Researcher: A methionine juts from a helix of the bacterial phosphocarrier protein HPr, meeting both chains of our starting antibody Fv.

The target sequence: MKKFEYVIKEPVGIHARPASLLVKEASKFKSNIIIFRDEENANVKRLMSLMALGIKCSETVKFEVEGEDEEIAAEQMEKFCQLNL

The starting design: VH: EVQLLESGGGLVQPGGSLRLSCAASGFTISDYFMAWVRQAPGKGLEWVSLLVPNRDIAYYADSVKGRFTISRDNSKNTLFLQMNRLRVEDTAVYFCVRYDVSSEDLSVLWGRGTLVTVSS VL: DIQMTQSPSTLSASVGDRVTMTCRASQTVSIFLAWYQQKPGKAPKLLIYQASDLQSGIPSRFSGSGSGTEFTLTISSLQPDDVATYYCQQYNPPSTFGLGTKVEIK

A model of the two together, with the target as the first chain:
Amino acid sequence: MKKFEYVIKEPVGIHARPASLLVKEASKFKSNIIIFRDEENANVKRLMSLMALGIKCSETVKFEVEGEDEEIAAEQMEKFCQLNL
Amino acid sequence: EVQLLESGGGLVQPGGSLRLSCAASGFTISDYFMAWVRQAPGKGLEWVSLLVPNRDIAYYADSVKGRFTISRDNSKNTLFLQMNRLRVEDTAVYFCVRYDVSSEDLSVLWGRGTLVTVSS
Amino acid sequence: DIQMTQSPSTLSASVGDRVTMTCRASQTVSIFLAWYQQKPGKAPKLLIYQASDLQSGIPSRFSGSGSGTEFTLTISSLQPDDVATYYCQQYNPPSTFGLGTKVEIK
């Protein structure tokens, strides 16, 4: 299992368009990818579950990545966050 | 018993306003995605608006943006659609819809609908 | 908003036939597509979500496929109970429905 944290810089947070881009990126990987907002969590590959978290700009989120390709998946997901969130 | 009951429909002239209500029972409305979907007589489904759970984030179809406002009152467990500057093409049965994303399966609950007729 | 084009508008087939209908999006919707069945006087029923995920309680003769801009709903062996209108919906807000495909038995 690989873990990383990220502070959201996208002004609108993780909503419709940013959420769909994050799901698209996560779907490239076979690993299970879970995002945490404090005590709530969602499977990053499920658009409406991800949107239901209501993640806003300046919030810290945690990703947990577990599976066959977890090393590359976690690396690419963190890079994606840095470039797009 | 889990139910959605729409009300507030009726006959209104073009340019008028109506507020639709959707009373939810058997669940807490703020925990779910809530939406309005309409269907003109003899026509297909048209998505109108969506309200995100536990957040003041709403989405609208282009055809209603700026004229319609979705909202909820958690103390009444009720969803609303404020419709302003109504047009003849807004004539439809309006359904209240709940999306449940808490399980692995997406679950969708539909109300019975309320008829809005916009006519001179 | 993304336009969803369904074809055919009406489909007539015999019991036991393999039936296929399509939904095309004006721009990519990734896999965020659902299929609904609606019978006259009834609320729509969700069949498929995430392009290919079968809803619990829906018969396995229903299947969905596709991604991006082109999607297909298939009924492997048409039954009398499948007479209905079928709608696709892209559900990344703002969402849109297709105009529907009406399925009839010959």

Modeller: The structures and outcomes are all computed, not measured, and reflect how a prediction model rates each variant's interface. H: and L: mark the antibody's heavy and light chains, each numbered sequentially. Unprefixed residues, like that methionine, M48, belong to HPr.

Researcher: What does H:F33->L + L:S30->D do in the first round?

Modeller: The modelled interaction gets stronger, so both substitutions enter the parent sequence, the best design so far. In CDR-H1, leucine keeps the ring's contacts with M48 and A52 but loses M51. In CDR-L1, where serine has no steady partner, aspartate forms a salt bridge with K24. H:R55 also pairs with E59. These charge pairs plausibly help, though neither substitution is tested alone.

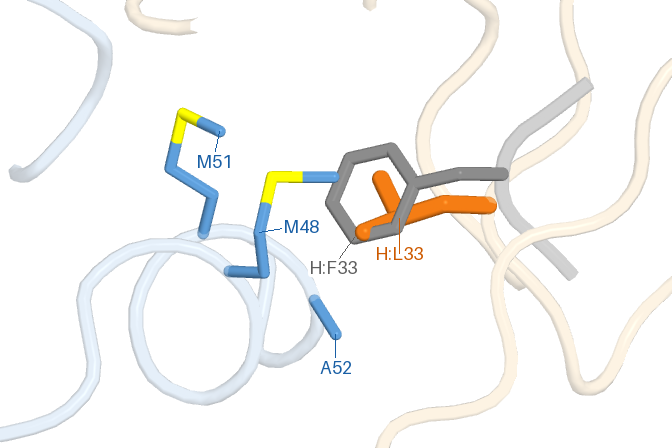
H:F33->L beside M48, M51 and A52, with the old side chain gray, the new one orange and target residues blue. Throughout, dashed lines are the polar contacts of just the one model drawn; the discussion ignores those that don't recur across predictions.

Researcher: And H:I57->Y + H:Y59->L, in CDR-H2?

Modeller: That weakens the modelled interaction. H:Y57 rests against H15 as isoleucine does, but H:L59 gives up A16 and only grazes M51, while L:N92 loses L47. Leucine may lack the tyrosine's reach, though either change could be responsible.

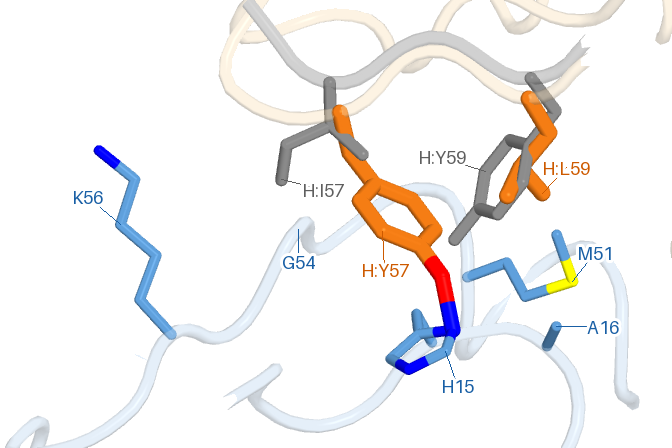
H:I57->Y + H:Y59->L, with H15, A16 and M51.

Researcher: How about H:I57->V + L:Y91->F?

Modeller: Predicted binding is weaker than the parent sequence's. The shorter valine just brushes H15, while phenylalanine in CDR-L3 retains L47 and M48. H:N54 gains hydrogen bonds as H:R55 loses its own to G54. Thinner packing on H15 is one possible cause, but the missing hydroxyl could also matter.

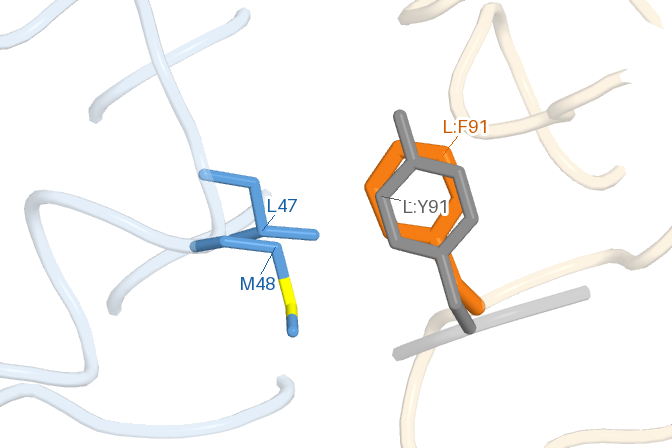
L:Y91->F beside L47 and M48.

Researcher: What happens with H:R55->G + L:F32->Y?

Modeller: The modelled interaction becomes much weaker. No reliable pose emerges, so the new contacts are unknown. Glycine removes a CDR-H2 side chain that lies along G54 and K56, and tyrosine adds a hydroxyl to a CDR-L1 ring seated against S20, V23 and L47. Either might disturb the fit.

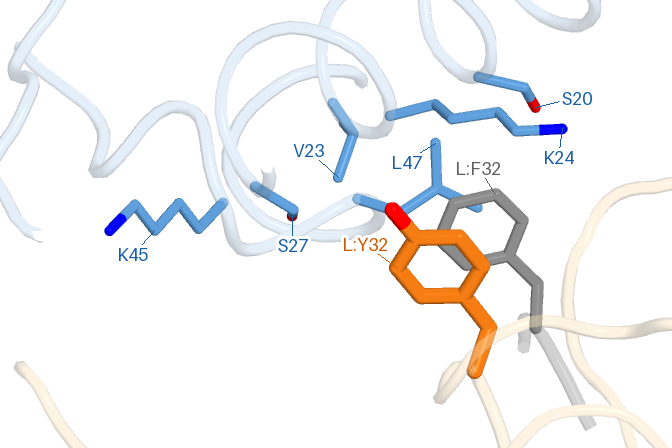
L:F32->Y, with S20, V23 and L47.

Researcher: And H:R55->L alone?

Modeller: The modelled interaction gets much stronger, and leucine joins the parent sequence. Arginine pairs with E59 and hydrogen-bonds to the G54 backbone, but brings positive charge near R37 and K56. Leucine nestles against H15, G54 and K56, probably relieving repulsion while supplying nonpolar bulk. Elsewhere, H:N54 bonds to the backbone of target L53 and H:L33 reaches M51, although L:N92 lets go of A16 and S20.

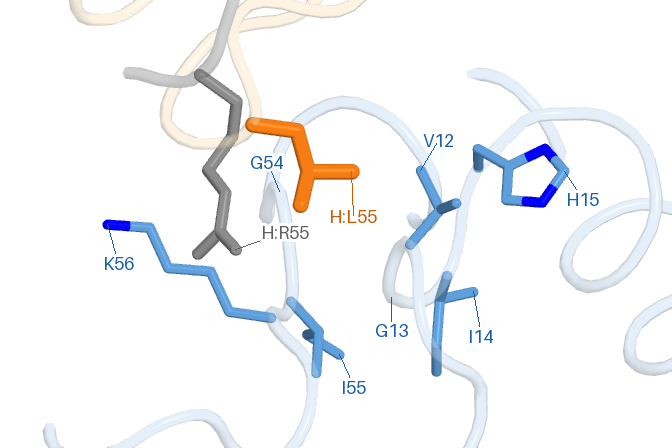
H:R55->L near H15, G54 and K56, with the old binder laid onto the new pose.

Researcher: What comes of H:I57->L + L:P93->F?

Modeller: Predicted binding is about the same, so the parent sequence stands. Leucine covers V12 and H15 like isoleucine. In CDR-L3, phenylalanine keeps M51 and trades proline's A16 contact for M48, while L:N92 loses L47. It looks like an even exchange of nonpolar contacts.

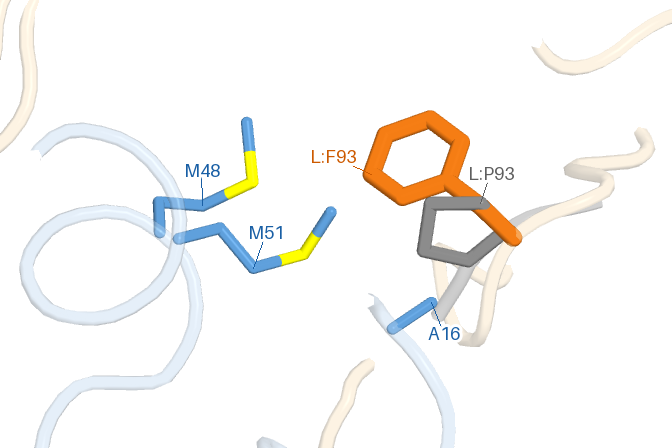
L:P93->F among A16, M48 and M51.

Researcher: Next door, what about L:N92->L?

Modeller: The modelled interaction hardly changes, and asparagine stays. Leucine adds A16 and S20 to the existing L47 contact, and H:L55 reaches I55. The contacts don't explain why this extra packing brings no gain.

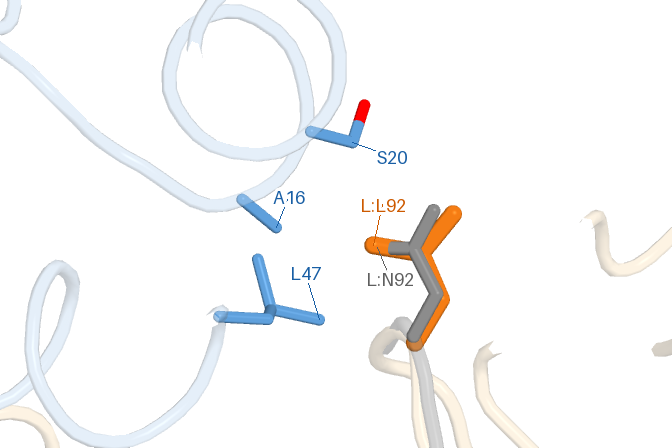
L:N92->L beside A16, S20 and L47.

Researcher: How does H:L55->G + H:Y99->S fare?

Modeller: It gives a far weaker modelled interaction. Glycine abandons H15, G54 and K56, and neighbouring H:N54 loses its hydrogen bond. In CDR-H3, serine scarcely reaches M48, which tyrosine lies against. Both substitutions strip away packing surface, which probably accounts for the loss, in unknown shares.

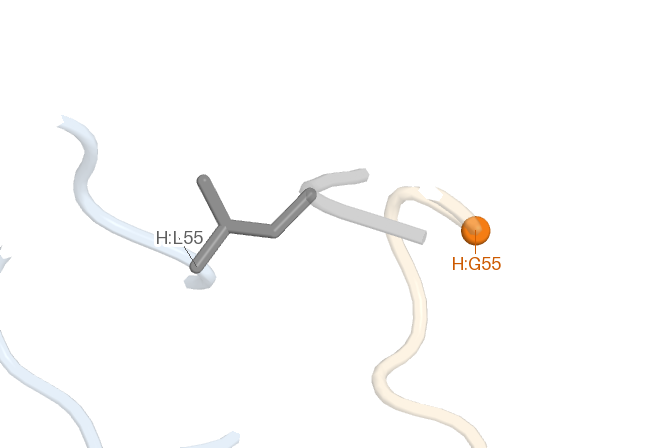
H:L55->G, with the old binder laid onto the new pose and no target residue close enough to draw.

Researcher: And H:V52->S + L:D53->W?

Modeller: Predicted binding weakens. Serine in CDR-H2 loses valine's contact with M51. Tryptophan in CDR-L2 leans on R46 but cannot form aspartate's salt bridge. Either loss may outweigh the new contacts of H:Y59 with M51 and H:E104 with R46.

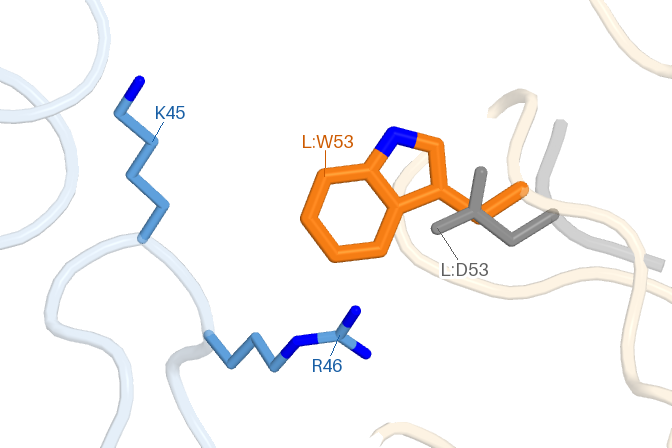
L:D53->W beside K45 and R46.

Researcher: What does H:I57->L do by itself?

Modeller: It leaves the modelled interaction essentially unchanged and isn't kept. Leucine holds H15 but loses V12, while H:Y59 picks up M51. The position seems to accept either similarly sized hydrophobic residue.

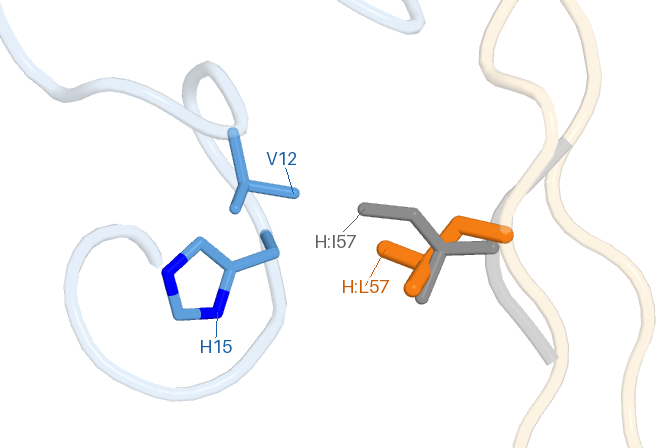
H:I57->L, with V12 and H15.

Researcher: What about H:Y99->D + L:P93->Y?

Modeller: The modelled interaction is much weaker, with no trustworthy pose to inspect. Aspartate replaces a ring on M48 with a charge, which is probably costly beside methionine. Tyrosine replaces the proline touching A16 and M51. Phenylalanine's apparent tolerance there points toward the aspartate, without proving it.

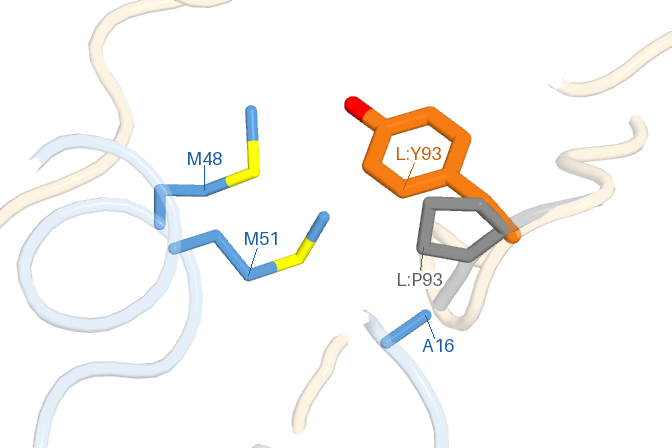
L:P93->Y near A16, M48 and M51, with the variant laid onto the earlier design's pose.

Researcher: And the round with L:F32->S + L:N92->L?

Modeller: Predicted binding weakens sharply. Serine only skims L47, whereas phenylalanine spans S20, V23 and L47. L:L92 keeps asparagine's L47 contact, and H:L33 slips off M51. Since L:N92->L alone is neutral, losing the aromatic ring is the likely cause.

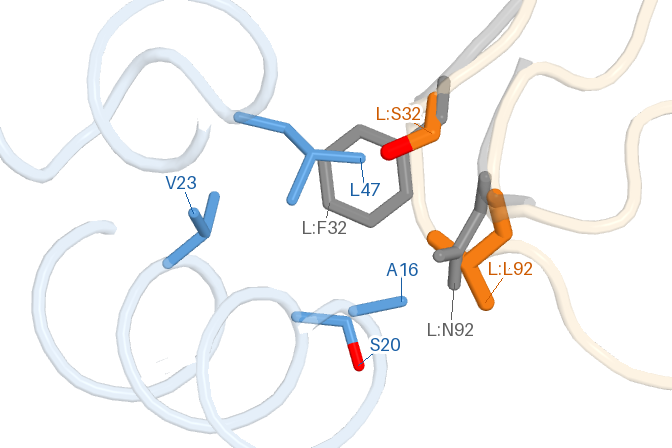
L:F32->S + L:N92->L, with A16, S20, V23 and L47.

Researcher: What follows from L:D30->R + L:Y91->L?

Modeller: A much weaker modelled interaction, and no dependable pose. In the parent sequence, L:D30 now only lightly touches K24, while L:Y91 covers L47 and M48. Arginine might repel that lysine, and leucine might fill the ring's space poorly, but both ideas are conjecture.

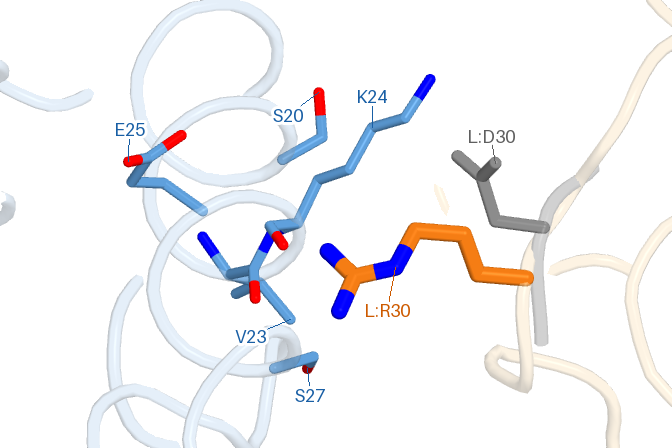
L:D30->R near K24, with the variant laid onto the earlier design's pose.

Researcher: How about H:V101->T + H:E104->D, in CDR-H3?

Modeller: The modelled interaction strengthens, and both pass into the parent sequence. Threonine, shaped like valine, preserves the packing on M48 and S49. H:D104 makes a backbone hydrogen bond with R46, where glutamate has no lasting contact, and framework residue L:Y49 gains M48. The loop may sit more snugly, though the credit can't be divided.

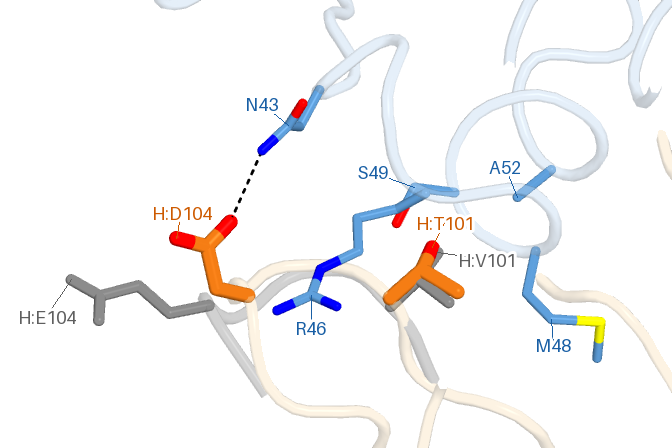
H:V101->T + H:E104->D beside R46, M48 and S49.

Researcher: And H:Y99->F + L:D53->Y?

Modeller: Predicted binding gets far weaker, and the pose is too uncertain to read. Phenylalanine removes the hydroxyl from the ring on M48, and tyrosine removes the charge paired with R46. The earlier L:D53->W round also suggests that the salt bridge matters, but neither round isolates it.

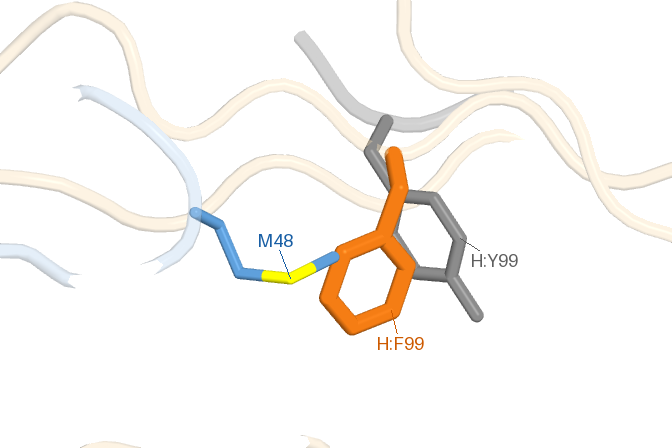
H:Y99->F near M48, with the variant laid onto the earlier design's pose.

Researcher: Which design comes out best overall?

Modeller: The one carrying H:F33->L + H:R55->L + H:V101->T + H:E104->D + L:S30->D. Its modelled interaction is much stronger than the starting design's, and its interface is confidently predicted.

Its sequence: VH: EVQLLESGGGLVQPGGSLRLSCAASGFTISDYLMAWVRQAPGKGLEWVSLLVPNLDIAYYADSVKGRFTISRDNSKNTLFLQMNRLRVEDTAVYFCVRYDTSSDDLSVLWGRGTLVTVSS VL: DIQMTQSPSTLSASVGDRVTMTCRASQTVDIFLAWYQQKPGKAPKLLIYQASDLQSGIPSRFSGSGSGTEFTLTISSLQPDDVATYYCQQYNPPSTFGLGTKVEIK

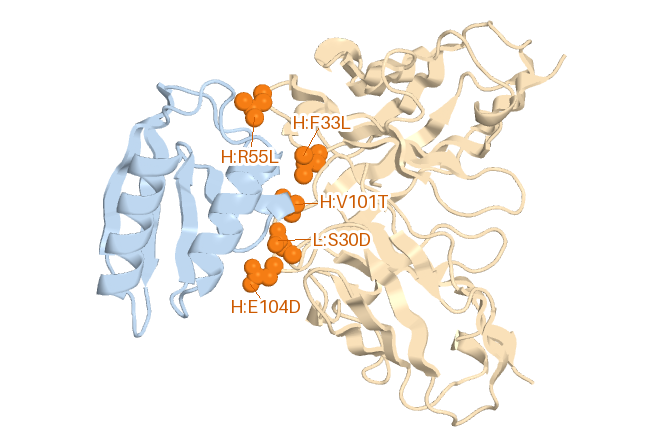
The whole final complex, with the target pale blue, the binder pale orange and side chains that differ from the start as orange spheres.

Researcher: So what does HPr want from a binder?

Modeller: The predictions favor largely nonpolar cover for the helical patch of L47, M48, M51 and A52: aromatic rings at L:F32, L:Y91 and H:Y99, with smaller side chains at H:L33 and H:T101. The clearest preference is for uncharged bulk at H:L55, against H15, G54 and K56, with isoleucine or leucine nearby at H:57. Around the edge, they favor the acidic L:D30 and L:D53 facing K24 and R46, plus H:D104's backbone hydrogen bond with R46.

They argue against positive charge near R37 and K56. Less certainly, because the substitutions come in pairs, they also disfavor shrinking the main packing residues to glycine or serine, putting a charge against M48, and giving up the R46 salt bridge.